The target is a muconolactone isomerase domain-containing protein from Corynebacterium, and the sequence shown may be just one domain of it.

Target sequence: MSNPYLVIIRATTPDDMDPEVRADLLQRTRDMLPAGFYQVVGQRSVAGILETEDIDAWVAQLPLAPWAEVEVTALRQR

The binder is an antibody Fv, with its heavy and light chains each numbered sequentially.

Starting design: VH: QVQLVQSGAEVKKPGSSVKVSCKASGGSISKHFISWVRQAPGQGLEWMGGILQALGFTNYAQKFQGRVTITADESTSTAYMELSSLRSEDTAVYYCARLDLKGLGFGFWGQGTLVTVSS VL: DIQMTQSPSSLSASVGDRVTITCRASQSVSSYLNWYQQKPGKAPKLLIYAASRLQSGVPSRFSGSGSGTDFTLTISSLQPEDFATYYCQQSYAFPFTFGQGTKVEIK

Computed backbone of the complex, before any changes:
């Protein structure tokens, strides 16, 4: 059973990471995001609604996961 | 230059647990992605999981999920791998390794810790 | 999980020979493919990262090529110290996975 979550993903990559590796991790992470994610204005983060059966597994599979802060808030239909 | 020094060999009985340590000399452990990789006698390499403690990230290979716990202690620059409910097929050399961010290869490895599980 | 398959499983070669080892991924790993050398009783040693980049301190007779699913490690002129087991490993997606290894033996 899938549940909806508000998800905010902030990149926390260190300065000594190879720029090409960083860019690729960011792009591959964006490619996993469903439609409807937005760039948060003025921040190194994206936000959107994710529906999944296992939010912890989904977060752990993100290419950027080791170098990201991920905030998750469970939602329900109003 | 960073060296990863692991705890010594262990002999364990089936059903028990083992905790192997991996200390970084000359550098921080918590700010790097530290993985554990094992190798059974005469067999290949098997990634078990890893930790980036400073950023609160852990990931375990599904085969070990529920039996393995990987932790780190920033104050002692030491990572740990604990494997529970040991079986004879867990007999292996256990390595810690540090991921290099230049191209995501493991450039630094511990010397390995032999864990023998026998009745 | 991304499966990594090496070929051959073992080979015999003489000093001075050109040796080629291949690695195939079950799905694309882009260029996130590493090669390691392991001698008996020793930890693996990184030779090649990002498919083709030579690790510091590794002799230039080692080279890597490929992208996507098909990768090759080449030793241009085998030396006595190169008799070892070689592993490929992908770092594209968790869980990271290794090939089964290729043992290079003296002929």
């Amino acid at each position: 059973m899938s549940n909806p979550y508000l998800v905010i993903i902030r990149a926390t990559t260190p300065d000594d990471m190879d720029p090409e590796v960083r860019a690729d991790l960011l792009q591959r992470t964006r490619d996993m995001l469903p439609a409807g994610f937005y760039q948060v204005v003025g921040q190194r983060s994206v936000a959107g609604i994710l529906e999944t059966e296992d939010i912890d597994a989904w977060v752990a599979q993100l290419p950027l996961a080791p170098w990201a802060e991920v905030e998750v808030t469970a939602l329900r239909q109003r | 230059q960073v060296q990863l020094v692991q705890s010594g060999a262990e002999v364990k009985k089936p059903g028990s647990s083992v905790k192997v340590s991996c200390k970084a000399s000359g550098g921080s452990i918590s700010k790097h992605f530290i993985s554990w990789v094992r190798q059974a006698p005469g067999q290949g390499l098997e990634w078990m999981g890893g930790i980036l403690q400073a950023l609160g990230f852990t990931n375990y290979a599904q085969k070990f999920q529920g039996r393995v716990t990987i932790t780190a202690d920033e104050s002692t620059s030491t990572a740990y791998m604990e494997l529970s409910s040991l079986r004879s097929e867990d007999t292996a050399v256990y390595y810690c390794a540090r991921l290099d961010l230049k191209g995501l290869g493991f450039g630094f490895w511990g010397q390995g810790t032999l864990v023998t599980v026998s009745s | 999980d991304i499966q990594m398959t090496q070929s051959p499983s073992s080979l015999s070669a003489s000093v001075g020979d050109r040796v080629t080892i291949t690695c195939r991924a079950s799905q694309s790993v882009s260029s996130y493919l590493n090669w390691y050398q392991q001698k008996p009783g020793k930890a693996p040693k990184l030779l090649i990262y990002a498919a083709s980049r030579l690790q510091s301190g590794v002799p230039s007779r080692f080279s890597g090529s490929g992208s996507g699913t098909d990768f090759t490690l080449t030793i241009s002129s085998l030396q006595p110290e190169d008799f070892a087991t070689y592993y490929c490993q992908q770092s594209y997606a968790f869980p990271f996975t290794f090939g089964q290894g290729t043992k290079v033996e003296i002929k």

The site has two main parts. One runs from target Thr12 through a loop into a helix bearing Glu20, Val21, Asp24 and Arg28. The other runs from Ala60 to Ala68 and includes a loop carrying Pro66 and Trp67.

All structures and binding effects here are computed, not measured. Each candidate makes one or two swaps in the baseline, the best design so far.

## Candidate 1

Problem: What does heavy L101I do in CDR-H3?

Solution: Predicted binding is reduced. Leu101 rests against target Met17 and Trp67, but with isoleucine the model finds no reliable placement for the binder. Branching nearer the backbone may fit poorly here. The baseline stays.

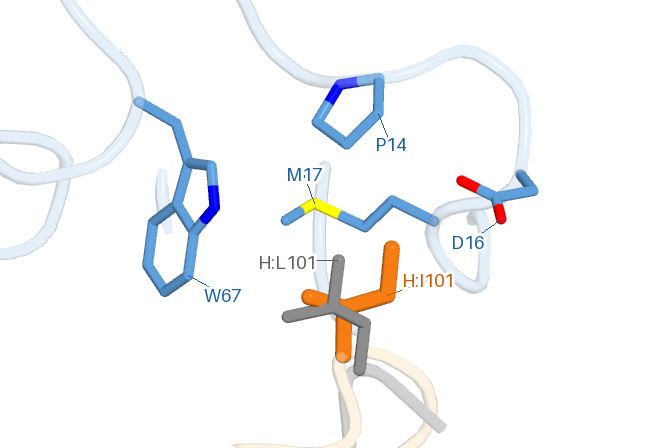
Heavy L101I near target Met17 and Trp67, with the old side chain gray, the new one orange and target residues blue. Throughout, dashed lines are the polar contacts of just the one model drawn; the text goes by what most predictions agree on, which may be fewer bonds.

## Candidate 2

Problem: How do heavy F57I in CDR-H2 and heavy G103S in CDR-H3 fare together?

Solution: Predicted binding is weaker, so neither is kept. Phe57 covers target Ala65 and Pro66, while Gly103 grazes Val21. The new complex is too uncertain to read. Losing either the flat ring or glycine's flexibility could be responsible.

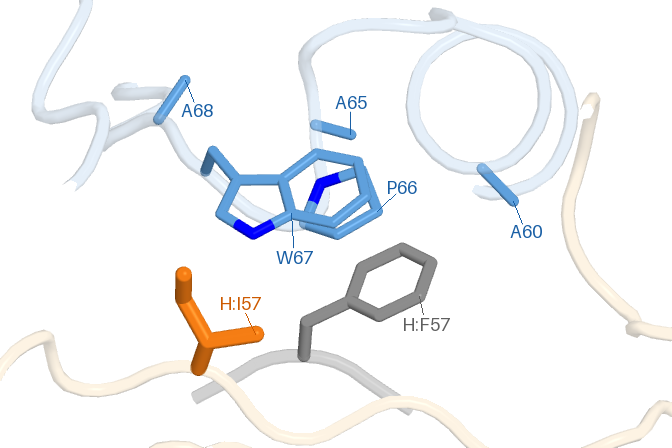
Heavy F57I near target Ala65 and Pro66.

## Candidate 3

Problem: What follows from light F94R in CDR-L3?

Solution: Predicted binding is greatly improved. Phe94 simply lies against target Pro66. Arginine keeps that contact and adds hydrogen bonds to the backbone of Ala60 and Leu62, probably because its long chain delivers donors to carbonyl oxygens that a phenyl ring cannot satisfy. This becomes the baseline.

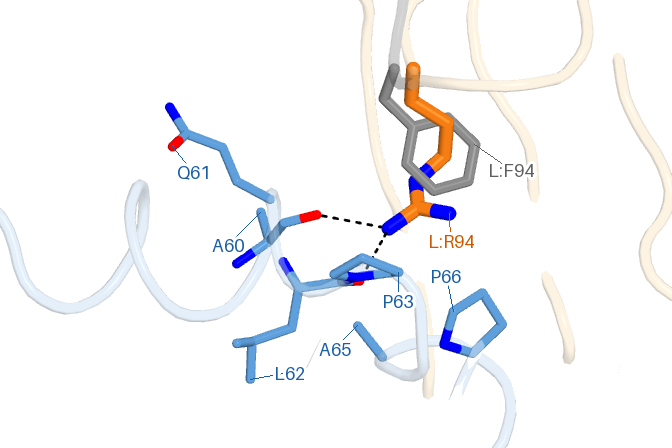
Light F94R beside target Ala60, Leu62 and Pro66.

## Candidate 4

Problem: Does heavy L55M, in CDR-H2, change the picture?

Solution: It makes predicted binding stronger. Leu55 touches target Trp67, whereas methionine settles against Thr12, Pro66, Ala68 and Glu69. Its flexible, unbranched chain seems to follow more of the surface. Met55 joins light Arg94 in the baseline.

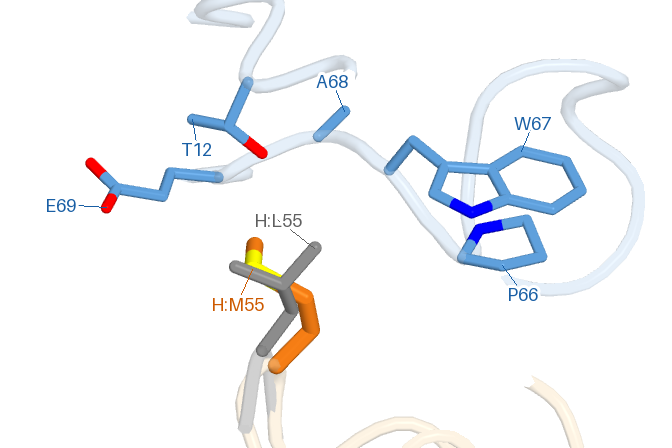
Heavy L55M among target Thr12, Pro66, Trp67, Ala68 and Glu69.

## Candidate 5

Problem: What happens when heavy M55I is paired with light R94L?

Solution: Predicted binding is much weaker. Ile55 contacts target Pro66, Trp67 and Ala68 but gives up Thr12 and Glu69. Leu94 loses the backbone hydrogen bonds and only brushes Pro66. This pair alone cannot apportion the loss, and both swaps are dropped.

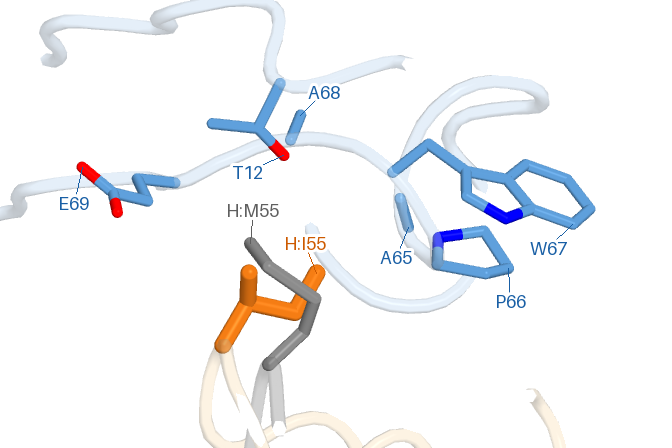
Heavy M55I near target Thr12, Pro66, Trp67 and Ala68.

## Candidate 6

Problem: What comes of heavy F33I in CDR-H1 with light Y32F in CDR-L1?

Solution: Predicted binding is sharply reduced. Ile33 meets target Pro66 and Trp67, where Phe33 only skims Pro66. Light Phe32 lies against Val21 and Asp24 but lacks the hydroxyl for tyrosine's hydrogen bond to Asp24. That lost bond is a plausible cause, though neither swap is isolated. The baseline holds.

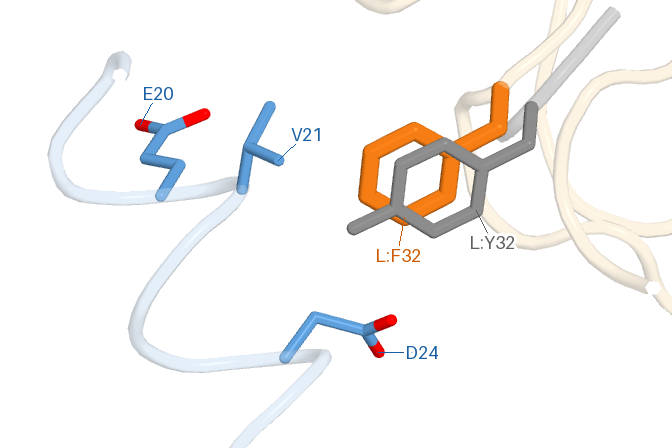
Light Y32F beside target Val21 and Asp24.

## Candidate 7

Problem: What is the effect of heavy S28T in CDR-H1 plus heavy T58V in CDR-H2?

Solution: Predicted binding is essentially unchanged. Neither position keeps a lasting contact with the target before or after, which likely explains why these modest swaps pass unnoticed. Neither is carried forward.

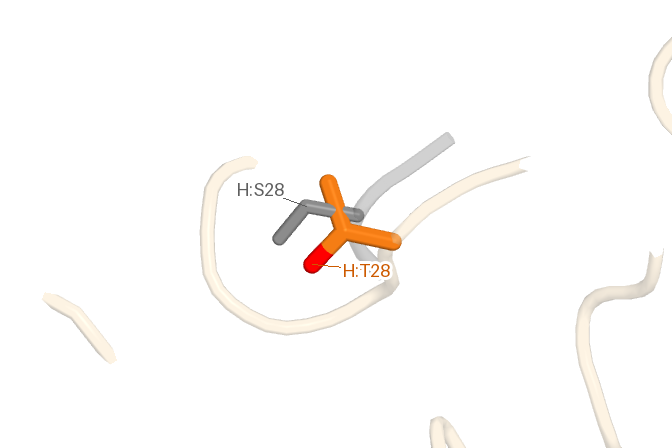
Heavy S28T, with no target residue near enough to draw.

## Candidate 8

Problem: How does light R94L behave on its own?

Solution: Predicted binding is reduced. Leucine cannot donate arginine's hydrogen bonds to target Ala60 and Leu62, and here it loses hold of Pro66 too. The drop is smaller than in candidate 5, suggesting that heavy M55I added to that loss. Arg94 stays.

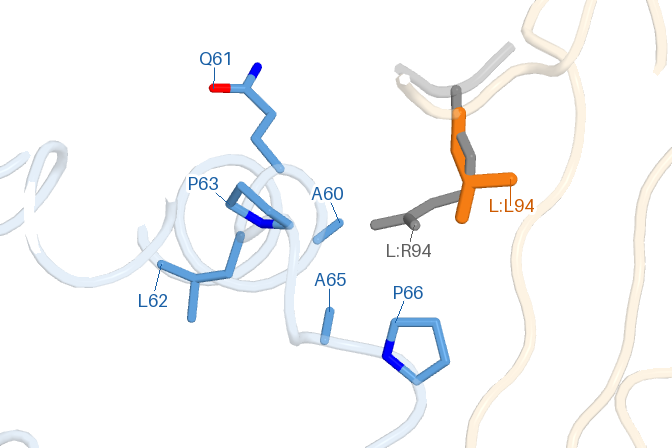
Light R94L near target Ala60, Leu62 and Pro66.

## Candidate 9

Problem: Where does heavy N59V, in CDR-H2, lead?

Solution: It leaves predicted binding about the same. Asn59 just reaches target Ala60, and valine makes no persistent contact. So marginal a touch apparently contributes little. The baseline keeps Asn59.

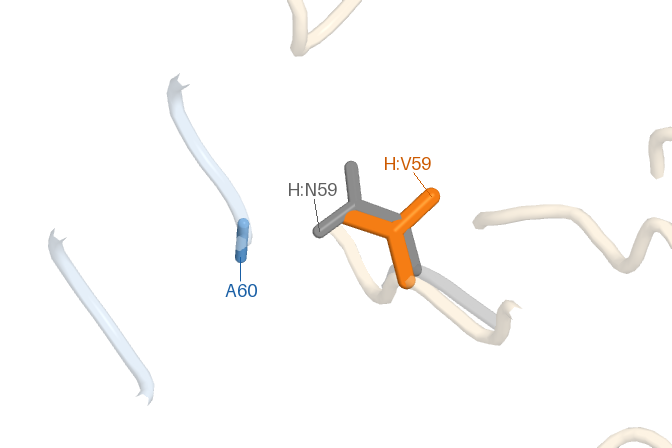
Heavy N59V near target Ala60.

## Candidate 10

Problem: How does the design respond to heavy L99F in CDR-H3 and light Y92R in CDR-L3?

Solution: Predicted binding is far weaker. In the baseline, Leu99 presses on target Trp67, and Tyr92 lies along Arg28 with a hydrogen bond involving backbone. The candidate yields no dependable arrangement. A bulkier ring might crowd Trp67, and a new arginine might repel Arg28. Both swaps are discarded.

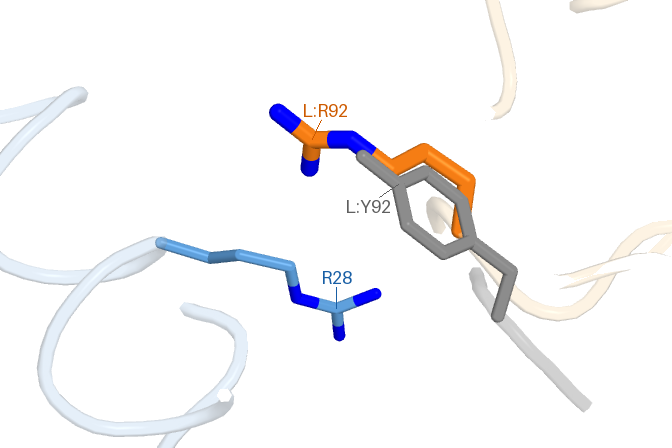
Light Y92R beside target Arg28.

## Candidate 11

Problem: What does light S91T do in CDR-L3?

Solution: There is no appreciable change in predicted binding. Neither serine nor threonine engages the target consistently, so the extra methyl group seems to be tolerated without adding anything. Ser91 remains.

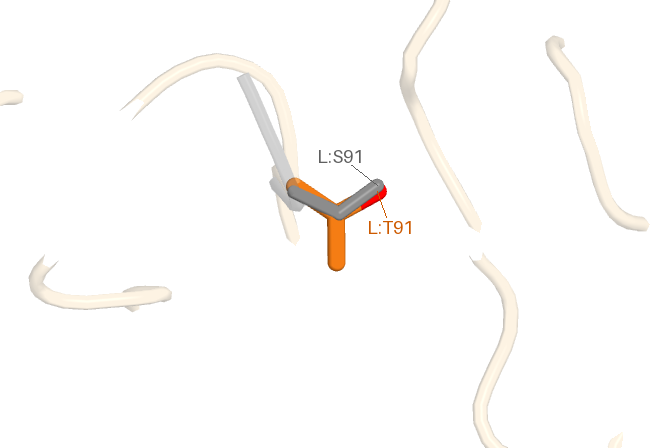
Light S91T, with no target residue within drawing range.

## Candidate 12

Problem: What happens with heavy L99F alone?

Solution: Predicted binding is greatly reduced. Phenylalanine still contacts target Trp67, as leucine does, so the contacts do not explain the drop. The larger, rigid ring may simply fit badly. This swap could by itself account for candidate 10, leaving the effect of light Y92R unknown. Leu99 stays.

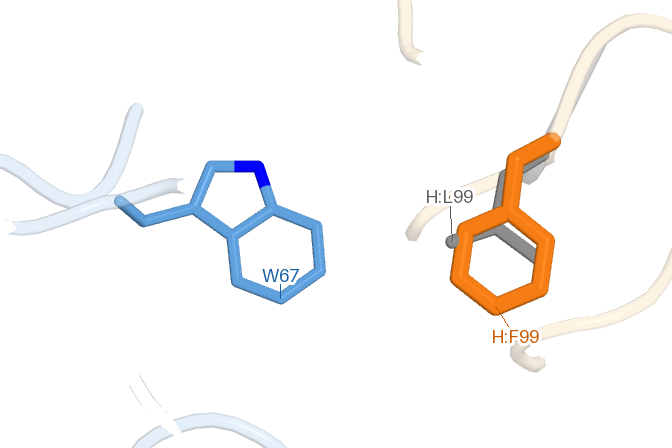
Heavy L99F against target Trp67.

## Candidate 13

Problem: How does light Y32T fare in CDR-L1?

Solution: Predicted binding is weaker. Tyr32 both leans on target Asp24 and hydrogen bonds to it, while threonine scarcely reaches it. With candidate 6, this suggests the position needs a hydroxyl held out on a long side chain. Tyr32 is retained.

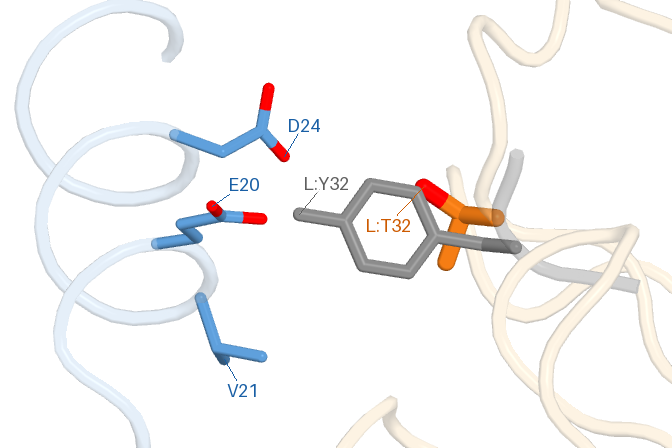
Light Y32T near target Asp24.

## Candidate 14

Problem: What results from heavy K102H in CDR-H3 together with light Y92P in CDR-L3?

Solution: Predicted binding is heavily reduced. His102, like lysine, only grazes target Asp18 and Val21. Pro92 loses tyrosine's packing and hydrogen bond with Arg28, making only faint contact with Arg28 and Pro63. Elsewhere, heavy Met55 leaves Thr12 and light Tyr32 loses its bond to Asp24. Proline may distort the loop and shift the binder, but the swaps are not separated. Neither is kept.

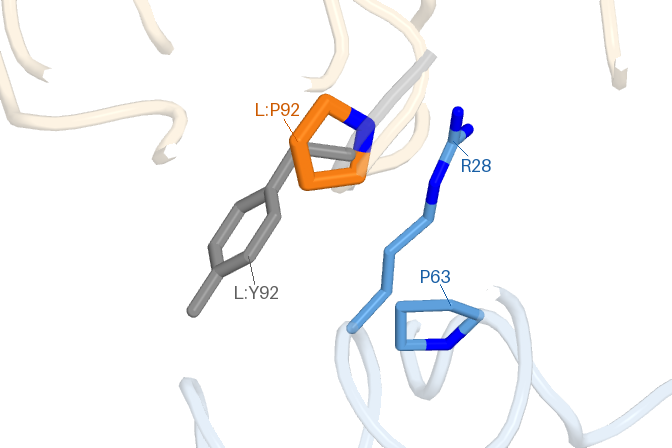
Light Y92P near target Arg28 and Pro63, with the old binder laid onto the new pose.

## Candidate 15

Problem: What does light R94I bring to CDR-L3?

Solution: Much weaker predicted binding. Isoleucine forfeits the hydrogen bonds to target Ala60 and Leu62 and hardly meets Pro66. Heavy Met55 picks up Trp67, without making up the loss. Phenylalanine, leucine and isoleucine all trail arginine here, pointing to its polar tip as the likely advantage. The baseline is unaltered.

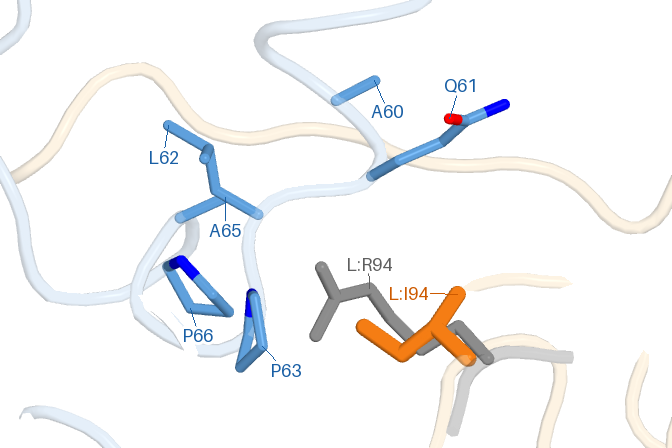
Light R94I near target Ala60, Leu62 and Pro66.

## Candidate 16

Problem: How do heavy M55V in CDR-H2 and light S31R in CDR-L1 fare together?

Solution: Predicted binding is improved. Val55 keeps only target Pro66 from methionine's contacts, and heavy Phe33 now settles on Pro66 as well. Ser31 has no stable partner, but arginine forms salt bridges with Asp18, Glu20 and Asp24. Matching this acidic patch plausibly outweighs the shorter reach of valine, although neither swap is tested alone. Both enter the baseline.

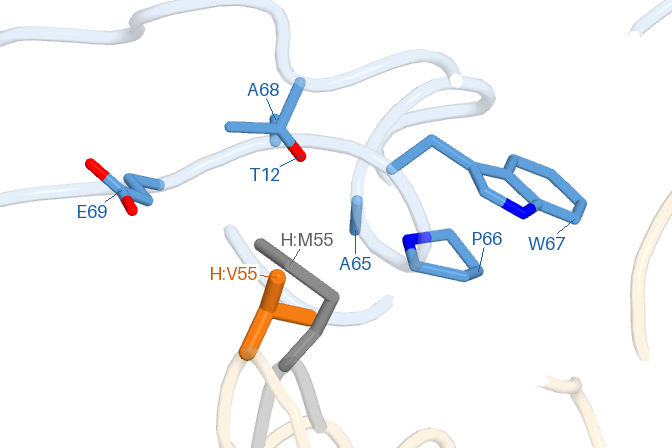
Heavy M55V near target Thr12, Pro66, Ala68 and Glu69.

## What the target wants

Candidate 16 is the best design overall. It differs from the start by heavy L55V, light S31R and light F94R, with far stronger predicted binding and a confidently modelled interface.

Final design: VH: QVQLVQSGAEVKKPGSSVKVSCKASGGSISKHFISWVRQAPGQGLEWMGGILQAVGFTNYAQKFQGRVTITADESTSTAYMELSSLRSEDTAVYYCARLDLKGLGFGFWGQGTLVTVSS VL: DIQMTQSPSSLSASVGDRVTITCRASQSVSRYLNWYQQKPGKAPKLLIYAASRLQSGVPSRFSGSGSGTDFTLTISSLQPEDFATYYCQQSYARPFTFGQGTKVEIK

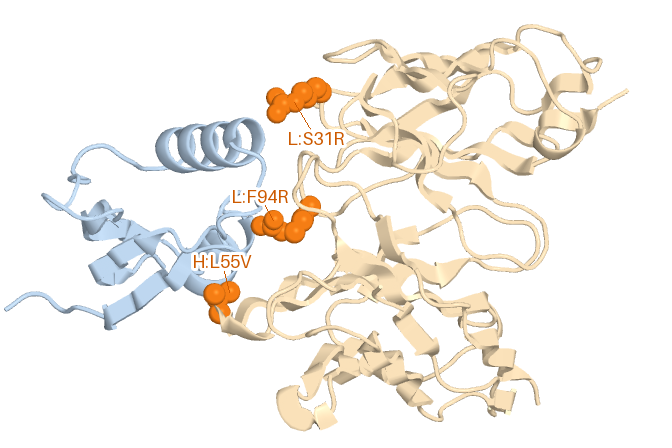
The final complex, with the target pale blue, the binder pale orange and side chains that differ from the start as orange spheres.

The predictions favor a nonpolar heavy-chain surface around target Pro66 and Trp67, supplied by Phe33, Leu52, Val55, Phe57 and Leu99. Heavy Leu101 extends it to Pro14 and Met17 and makes a backbone hydrogen bond with Asp18, while Leu104 covers Val21. Shape appears to matter, since leucine is preferred to phenylalanine at 99 and to isoleucine at 101. Position 55 is less settled: methionine outperforms leucine, and valine appears only alongside light Arg31.

From the light chain, the predictions favor long side chains with polar ends. Arg94 bonds to the backbone of target Ala60 and Leu62, Tyr32 to Asp24, and Tyr92 to Arg28, while Arg31 faces the acidic patch of Asp18, Glu20 and Asp24. They argue against nonpolar residues at light 94 and a short side chain at light 32. They also caution against light Phe32 and Pro92, each seen only in a paired swap. Small changes at heavy 28, 58 and 59 or light 91 offer no predicted gain.